Computed residue replacements in a minibinder against a mycobacterial toxin-binding domain

The target is an antitoxin Xre/MbcA/ParS-like toxin-binding domain-containing protein from Mycobacterium, and the sequence shown may be one domain of it. Both the structures and the outcomes described here are computed rather than measured; the binding effects are plausible, but they remain predictions.

Target sequence: MGAAASQGGRVNLLGPGKQQIFDLAKQKMGDQVYQWLVTPQPQWEGMHNATPHGLLESGCPACLNAVLEQVEGMPDGD

The site on the target is largely helical. Phe22, Tyr34, Leu37 and Val38 give it a greasy centre. Around them lie charged residues (Lys18, Asp23, Lys26, Asp31, Glu57) and polar ones (Gln19, Gln35, His53), while Thr39, Pro40 and Asn49 sit in loops.

Starting binder sequence: SSSETLEGMSEEEIIREGRRLAKLIIKTVLEIARKKGGKPTRKEYIDIFVRNFVKAVKEDPGESKDLNFLAAATELLKVIN

Modelled complex:
Amino acid sequence: MGAAASQGGRVNLLGPGKQQIFDLAKQKMGDQVYQWLVTPQPQWEGMHNATPHGLLESGCPACLNAVLEQVEGMPDGD
Amino acid sequence: SSSETLEGMSEEEIIREGRRLAKLIIKTVLEIARKKGGKPTRKEYIDIFVRNFVKAVKEDPGESKDLNFLAAATELLKVIN
Repeated sequence: MGAAASQGGRVNLLGPGKQQIFDLAKQKMGDQVYQWLVTPQPQWEGMHNATPHGLLESGCPACLNAVLEQVEGMPDGD
Repeated sequence: SSSETLEGMSEEEIIREGRRLAKLIIKTVLEIARKKGGKPTRKEYIDIFVRNFVKAVKEDPGESKDLNFLAAATELLKVIN
């Protein structure tokens, strides 16, 4: 189970990929993912990039992880 | 796992998909533009998105449609800001 060490200690250095996040979001919300991407999110109010699209395009690992965490918290679509 | 691409599609097919995607987001885009004091015209914003979507596909035909979408959305939102 060597993957646990790399996931637990260093995920923030590498961050998830945009496509990985997109794939999971599409699994959960289908075509609604595109509208969600450009919709300002209340939990990010006050940030200059308050949309999932903005956080994904920033390229920073912390931003990508924040979007992934929101997607992981969504109900499973199937 | 479903990295759908538009590689091999005609320009007309790429435009059709770009317009479909633009229509999914256009209400939200117009709301953002009005909050920033922009002059919202639905047609203008759809045309901007589609032009950049086609450009993104042509510049990297092997890249996924989803990433083509993000590139076009980035350019559209720059116009609003």

The binder is an 81-residue minibinder that meets this site with two helices. On helix 1, Arg20 forms a salt bridge with target Asp31, while Leu21, Leu24, Ile25, Thr28 and Ile32 run along target Tyr34, Val38 and the loop after them. On helix 3, Asp66 engages target Gln19, Tyr34 and Lys26, Leu70 sits among target Phe22, Leu37, His53 and Glu57, and Thr74 hydrogen-bonds to target His53. Each round below is compared with the incumbent, the best design up to that point.

1. The first replacement is A73S, on helix 3. Basically, A73S pushes predicted binding downward, and by a large margin, so the starting design remains the incumbent. Binder Ala73 makes only slight contact with target His53, whereas Ser73 hydrogen-bonds to it. The binder also settles in a different pose, so the new bond cannot be judged alone, and the contacts do not explain the loss.

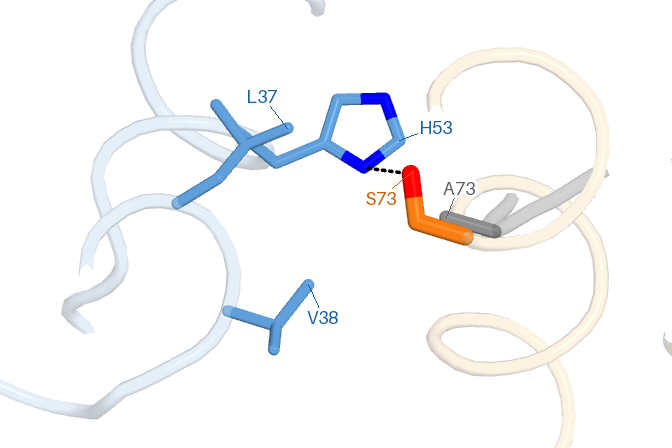
Close-up of A73S with target residues Leu37, Val38 and His53; the old side chain is gray, the new one orange and the target's residues blue. In every panel, a dashed line is a polar contact in that particular model; the text counts only contacts that most of the models share.

2. Round 2 makes two replacements on helix 3, L70N/T74Y. Binding to the target is what is examined for the L70N/T74Y variant, and the predicted result is a large loss relative to the incumbent, which stands. Leu70 packs against target Phe22, Leu37, His53 and Glu57, and Thr74 hydrogen-bonds to target His53 through both backbone and side chain. The variant yields no reliable pose. Polar Asn70 probably suits the greasy part of this pocket poorly, but the two changes cannot be separated.

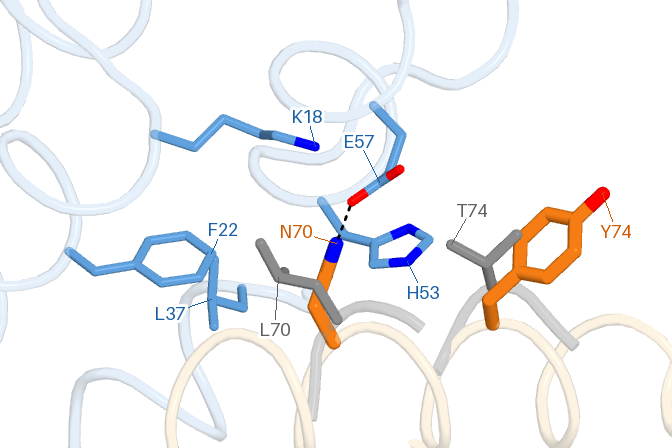
Close-up of L70N/T74Y with target residues Lys18, Phe22, Leu37, His53 and Glu57.

3. Round 3 tests R20Y, on helix 1. Bearing the R20Y substitution, the binder is predicted to bind the target far less strongly, and the incumbent is kept. Arg20 forms a salt bridge with target Asp31; Tyr20 holds no lasting contact with the target. The pose shifts: binder Leu21 and Ile25 leave target Tyr34, while binder Val50 and Val54 move onto it. A likely reason is that uncharged tyrosine cannot replace the salt bridge.

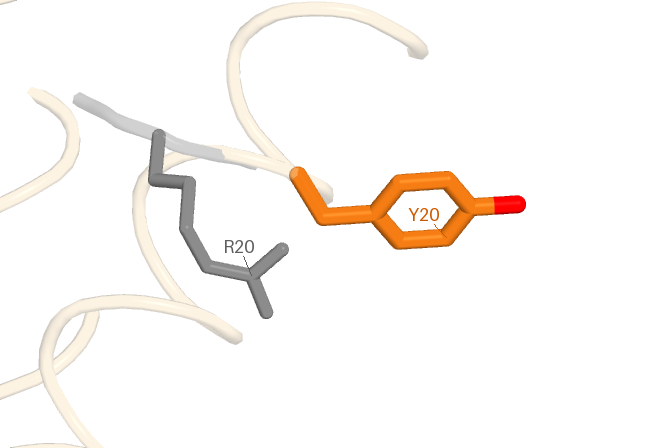
Close-up of R20Y, with the old binder laid onto the new pose; no target residue is close enough to be drawn.

4. Round 4 pairs T28V on helix 1 with L67M on helix 3. Basically, T28V/L67M pushes predicted binding upward, a plain gain, and this variant becomes the incumbent. Thr28 hydrogen-bonds to target Gln35 and packs on target Val38 and Thr39; Val28 gives up the bond but packs on all three. Met67 keeps the contact Leu67 has with target Lys18 and adds target Gln19. Wider nonpolar contact may account for the gain, though the share of each replacement is unknown.

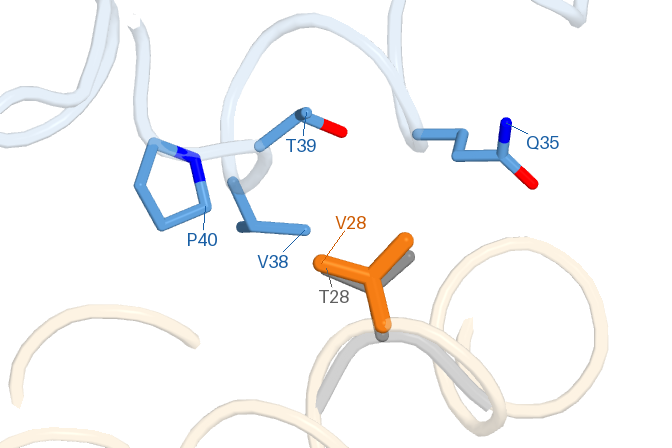
Close-up of T28V with target residues Gln35, Val38, Thr39 and Pro40.

5. Round 5 applies S3A, in the loop near the start of the binder. Binding to the target is what is examined for the S3A variant, and the predicted result is near parity with the incumbent, which is retained. Ser3 packs on target Gln19, and Ala3 only grazes it. This contact at the edge of the interface probably contributes little.

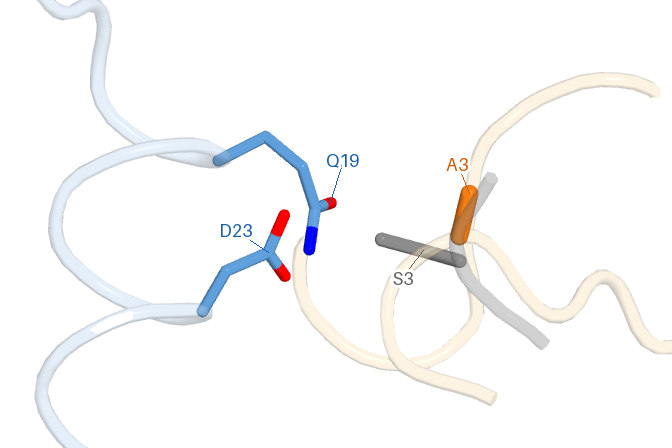
Close-up of S3A with target residues Gln19 and Asp23.

6. Round 6 returns to helix 3 with T74R. Bearing the T74R substitution, the binder is predicted to bind the target far less strongly, so the incumbent is unchanged. Thr74 hydrogen-bonds to target His53 with its backbone and its side chain, but with Arg74 no trustworthy pose emerges. The much larger, charged side chain is probably hard to fit where threonine sits.

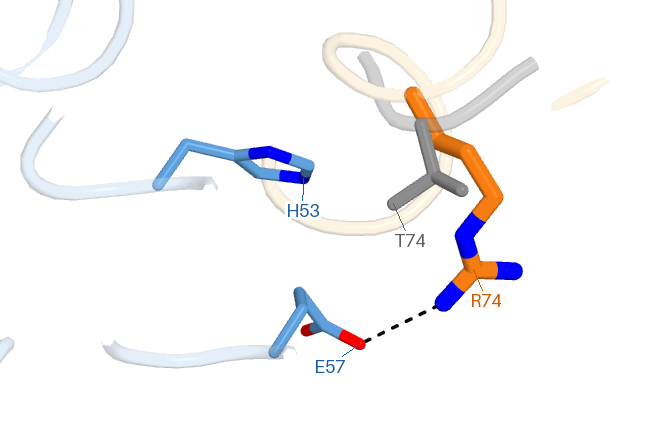
Close-up of T74R with target residues His53 and Glu57.

7. Round 7 combines S3A with A73V. Basically, S3A/A73V pushes predicted binding sharply downward, and the incumbent holds. Val73 packs on target Val38 and His53, which Ala73 only brushes, while Ala3 loses its lasting contact. The pose shifts, however, and the salt bridge from binder Arg20 to target Asp31 disappears, as do the contacts of Leu21 with target Tyr34 and Leu24 with target Asp31. Losing that helix 1 anchorage may outweigh the local gain; which replacement prompts the shift is unclear.

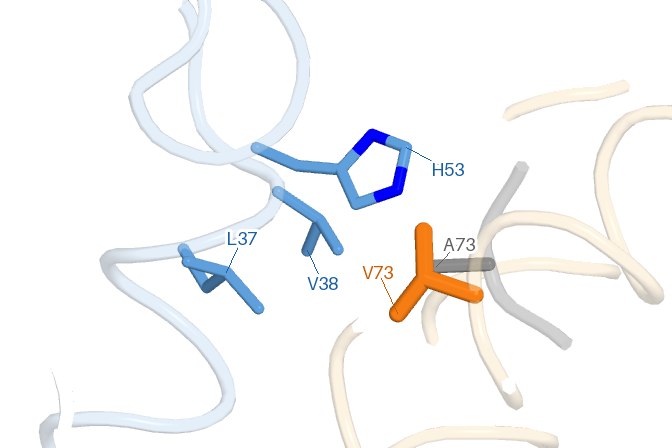
Close-up of A73V, from the S3A/A73V variant, with target residues Leu37, Val38 and His53.

8. Round 8 joins I32Q, on helix 1, to A73V. Binding to the target is what is examined for the I32Q/A73V variant, and the predicted result is a large loss relative to the incumbent, which is not replaced. Ile32 packs on target Pro40, but Gln32 finds no stable partner. Val73 again packs on target Val38 and His53, and again the pose moves and the Arg20 salt bridge to target Asp31 is lost. Polar glutamine is probably a poor match for proline, though the pair leaves its own effect unresolved.

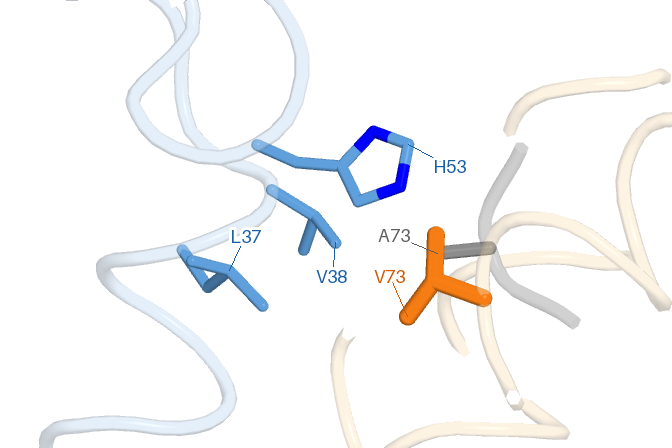
Close-up of A73V, from the I32Q/A73V variant, with target residues Leu37, Val38 and His53.

9. Round 9 makes neighbouring replacements on helix 3, D66E/M67K. Bearing the D66E/M67K substitutions, the binder is predicted to bind the target far less strongly, and the incumbent stays. Asp66 hydrogen-bonds to target Gln19 and Tyr34 and forms a salt bridge with target Lys26. Glu66 keeps only the Gln19 bond and contact with Phe22, still near the like charge of target Asp23. Lys67 loses the packing of Met67 on target Lys18, perhaps because the two positive charges repel. The effects remain entangled.

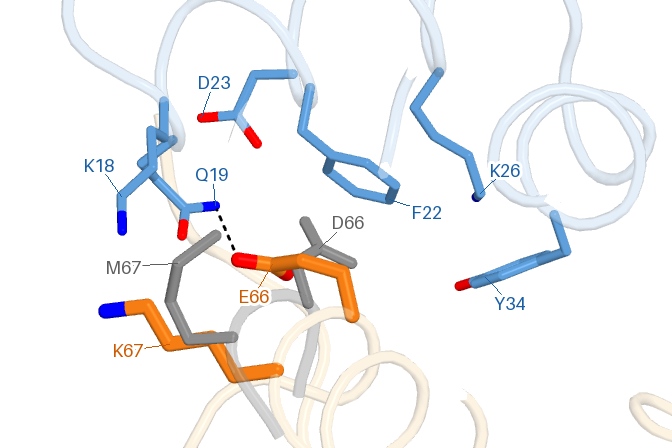
Close-up of D66E/M67K with target residues Lys18, Gln19, Phe22, Asp23, Lys26 and Tyr34.

10. Round 10 combines K36S on helix 1 with S64A in the loop before helix 3. Basically, K36S/S64A pushes predicted binding far downward, and the incumbent is kept. Lys36 has no lasting contact with the target, whereas Ser64 hydrogen-bonds to target Gln19. The variant gives no dependable pose. Alanine's side chain cannot form a hydrogen bond, which may matter here, but the contacts do not settle which replacement is responsible.

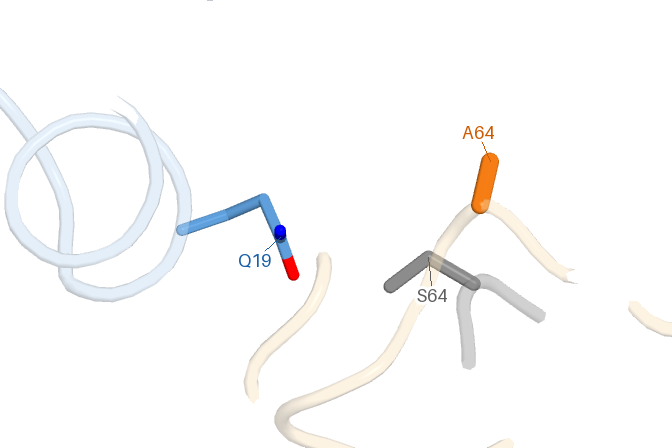
Close-up of S64A with target residue Gln19.

11. Round 11 places a charge on helix 1 with V28R. Binding to the target is what is examined for the V28R variant, and the predicted result is a large loss relative to the incumbent, which stands. Val28 packs on target Gln35, Val38 and Thr39; Arg28 keeps the last two and drops Gln35. A long charged side chain is probably ill suited to a spot beside target Val38.

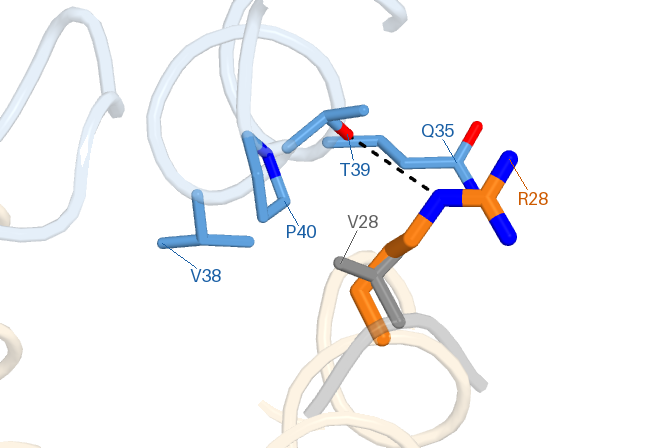
Close-up of V28R with target residues Gln35, Val38, Thr39 and Pro40.

12. Round 12 puts isoleucine at two helix 3 positions, F69I/L77I. Bearing the F69I/L77I substitutions, the binder is predicted to bind the target far less strongly, and it is not carried forward. Phe69 packs on target Phe22, Tyr34 and Leu37, while Ile69 keeps only Tyr34. Ile77 retains target His53 and adds Val38. The smaller, non-aromatic side chain at 69 probably covers less of the greasy centre, although the two effects are not isolated.

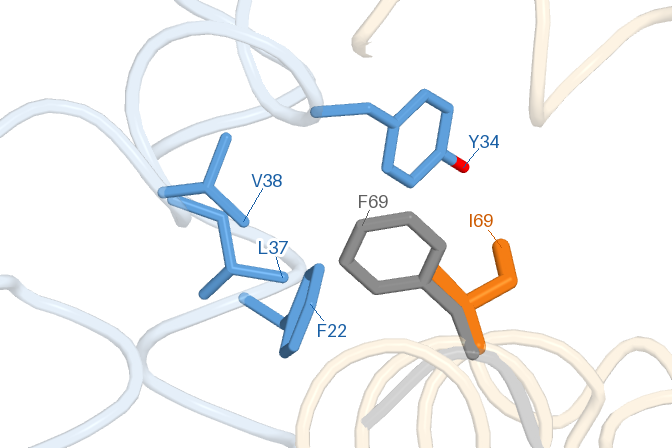
Close-up of F69I with target residues Phe22, Tyr34, Leu37 and Val38.

13. Round 13 makes A73V alone. Basically, A73V pushes predicted binding upward, a plain gain, and the variant becomes the incumbent. Ala73 barely reaches target Val38 and His53, and Val73 packs on both. Binder Val28 loses target Thr39 and Leu77 loses His53, but the helix 1 losses of rounds 7 and 8 do not recur. The larger nonpolar side chain probably fills space alanine leaves open.

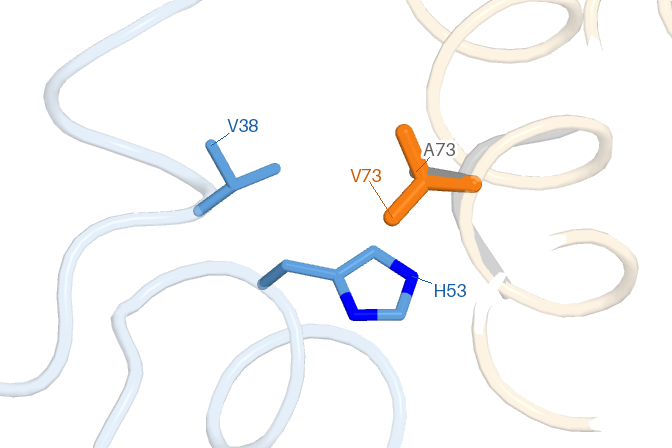
Close-up of A73V with target residues Val38 and His53.

14. Round 14 tests L70E on helix 3. Binding to the target is what is examined for the L70E variant, and the predicted result is a large loss relative to the incumbent, which remains. Leu70 packs on target Phe22, Leu37, His53 and Glu57, and its backbone hydrogen-bonds to His53. With Glu70 no pose can be trusted. A negative charge probably fits badly beside greasy residues and the like-charged target Glu57.

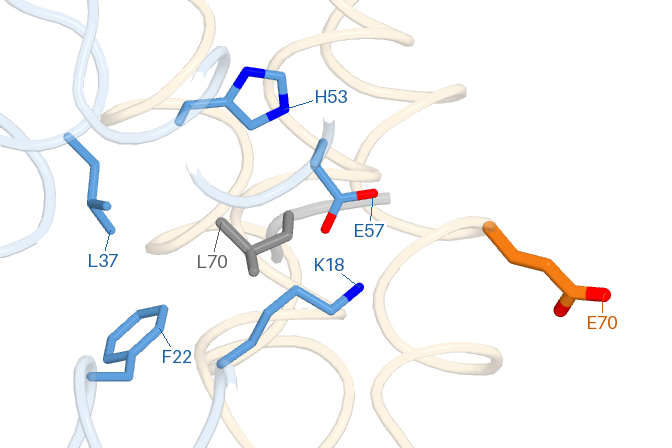
Close-up of L70E, the variant laid onto the earlier design's pose, with target residues Lys18, Phe22, Leu37, His53 and Glu57.

15. Round 15 pairs I32Q with L77S. Bearing the I32Q/L77S substitutions, the binder is predicted to bind the target far less strongly, so the incumbent is retained. Ile32 loses its packing on target Pro40, and Gln32 gains nothing lasting. Leu77 and Ser77 both touch the target only lightly. The pose shifts and the Arg20 salt bridge to target Asp31 is lost. Swapping two nonpolar side chains for polar ones may weaken the fit, but neither can be singled out.

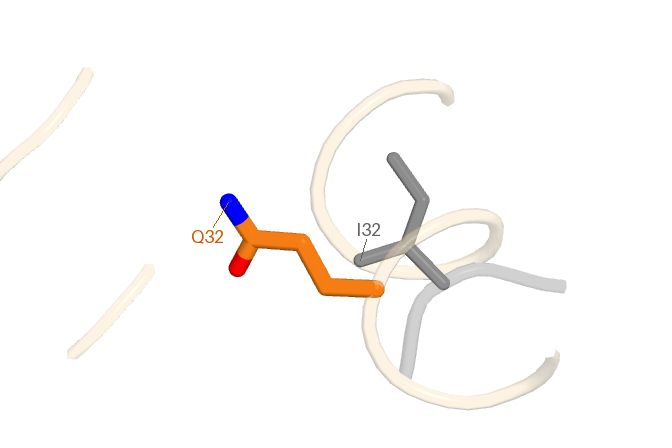
Close-up of I32Q, with the old binder laid onto the new pose; no target residue is close enough to be drawn.

16. Round 16 reverses a charge with D66R on helix 3. Basically, D66R pushes predicted binding far downward, and the incumbent holds. Asp66 pairs with target Lys26 and hydrogen-bonds to target Gln19 and Tyr34. Arg66 pairs with target Asp23 instead but loses both hydrogen bonds and lies against like-charged Lys26. One salt bridge thus replaces another, probably without making up for the rest.

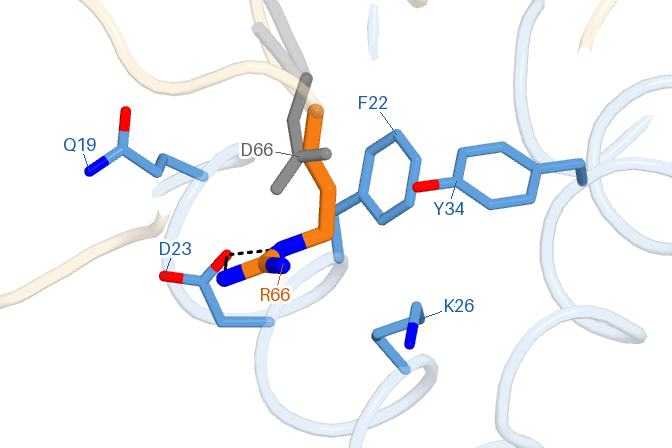
Close-up of D66R with target residues Gln19, Phe22, Asp23, Lys26 and Tyr34.

17. Round 17 applies K35A on helix 1. Binding to the target is what is examined for the K35A variant, and the predicted result is near parity with the incumbent, which is kept. Neither Lys35 nor Ala35 has a lasting contact with the target, which fits the small effect.

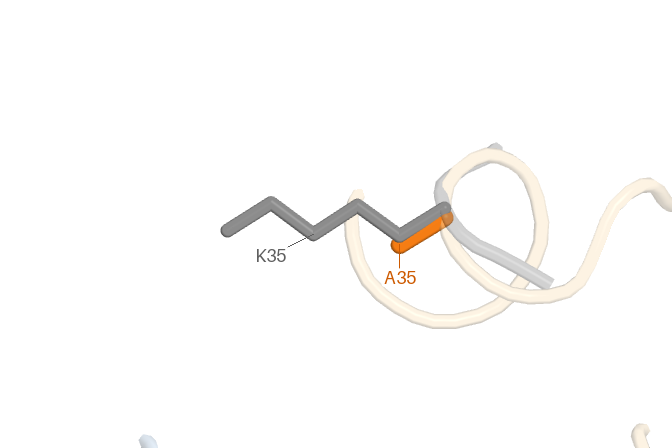
Close-up of K35A; no target residue is close enough to be drawn.

The overall best design is therefore the incumbent from round 13, carrying T28V/L67M/A73V, and it is predicted to bind far more strongly than the starting design.

Final binder sequence: SSSETLEGMSEEEIIREGRRLAKLIIKVVLEIARKKGGKPTRKEYIDIFVRNFVKAVKEDPGESKDMNFLAAVTELLKVIN

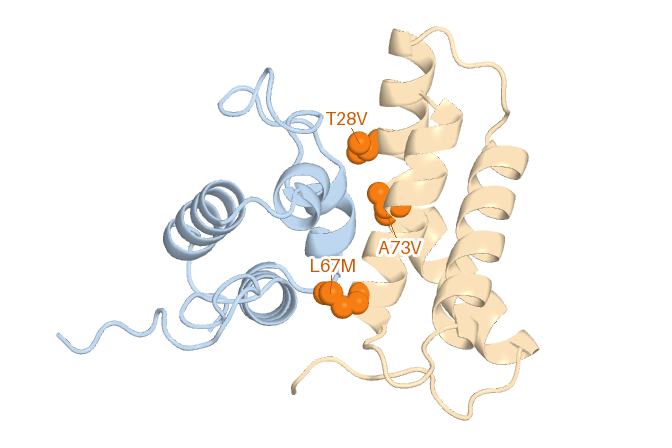
The whole final complex, target pale blue and binder pale orange, with the side chains that differ from the start as orange spheres.

What this target wants from a binder, as far as the predictions favor anything, is a nonpolar core held in place by a few well-matched polar contacts. Binder position 70 calls for leucine against target Phe22 and Leu37: glutamate fails alone, and asparagine fails in a pair. Position 73 favors valine over alanine or serine, though its benefit vanishes when S3A or I32Q accompanies it. Valine suits position 28 better than arginine; its edge over threonine is less certain, having arrived together with L67M. Phenylalanine at 69 and isoleucine at 32 also look worth keeping, but their replacements were tried only in pairs.

Among the polar positions, arginine at 20 pairs with target Asp31, aspartate at 66 serves target Lys26, Gln19 and Tyr34, and threonine at 74 serves target His53. Single replacements at each of these are predicted to be costly. Serine at 64 may matter too, on weaker evidence. Positions 3 and 35 each tolerate alanine when changed alone. The things to avoid are charge in the greasy centre, bulk at 74, reversed charge at 66, and combinations that cost helix 1 its hold on target Asp31 and Tyr34.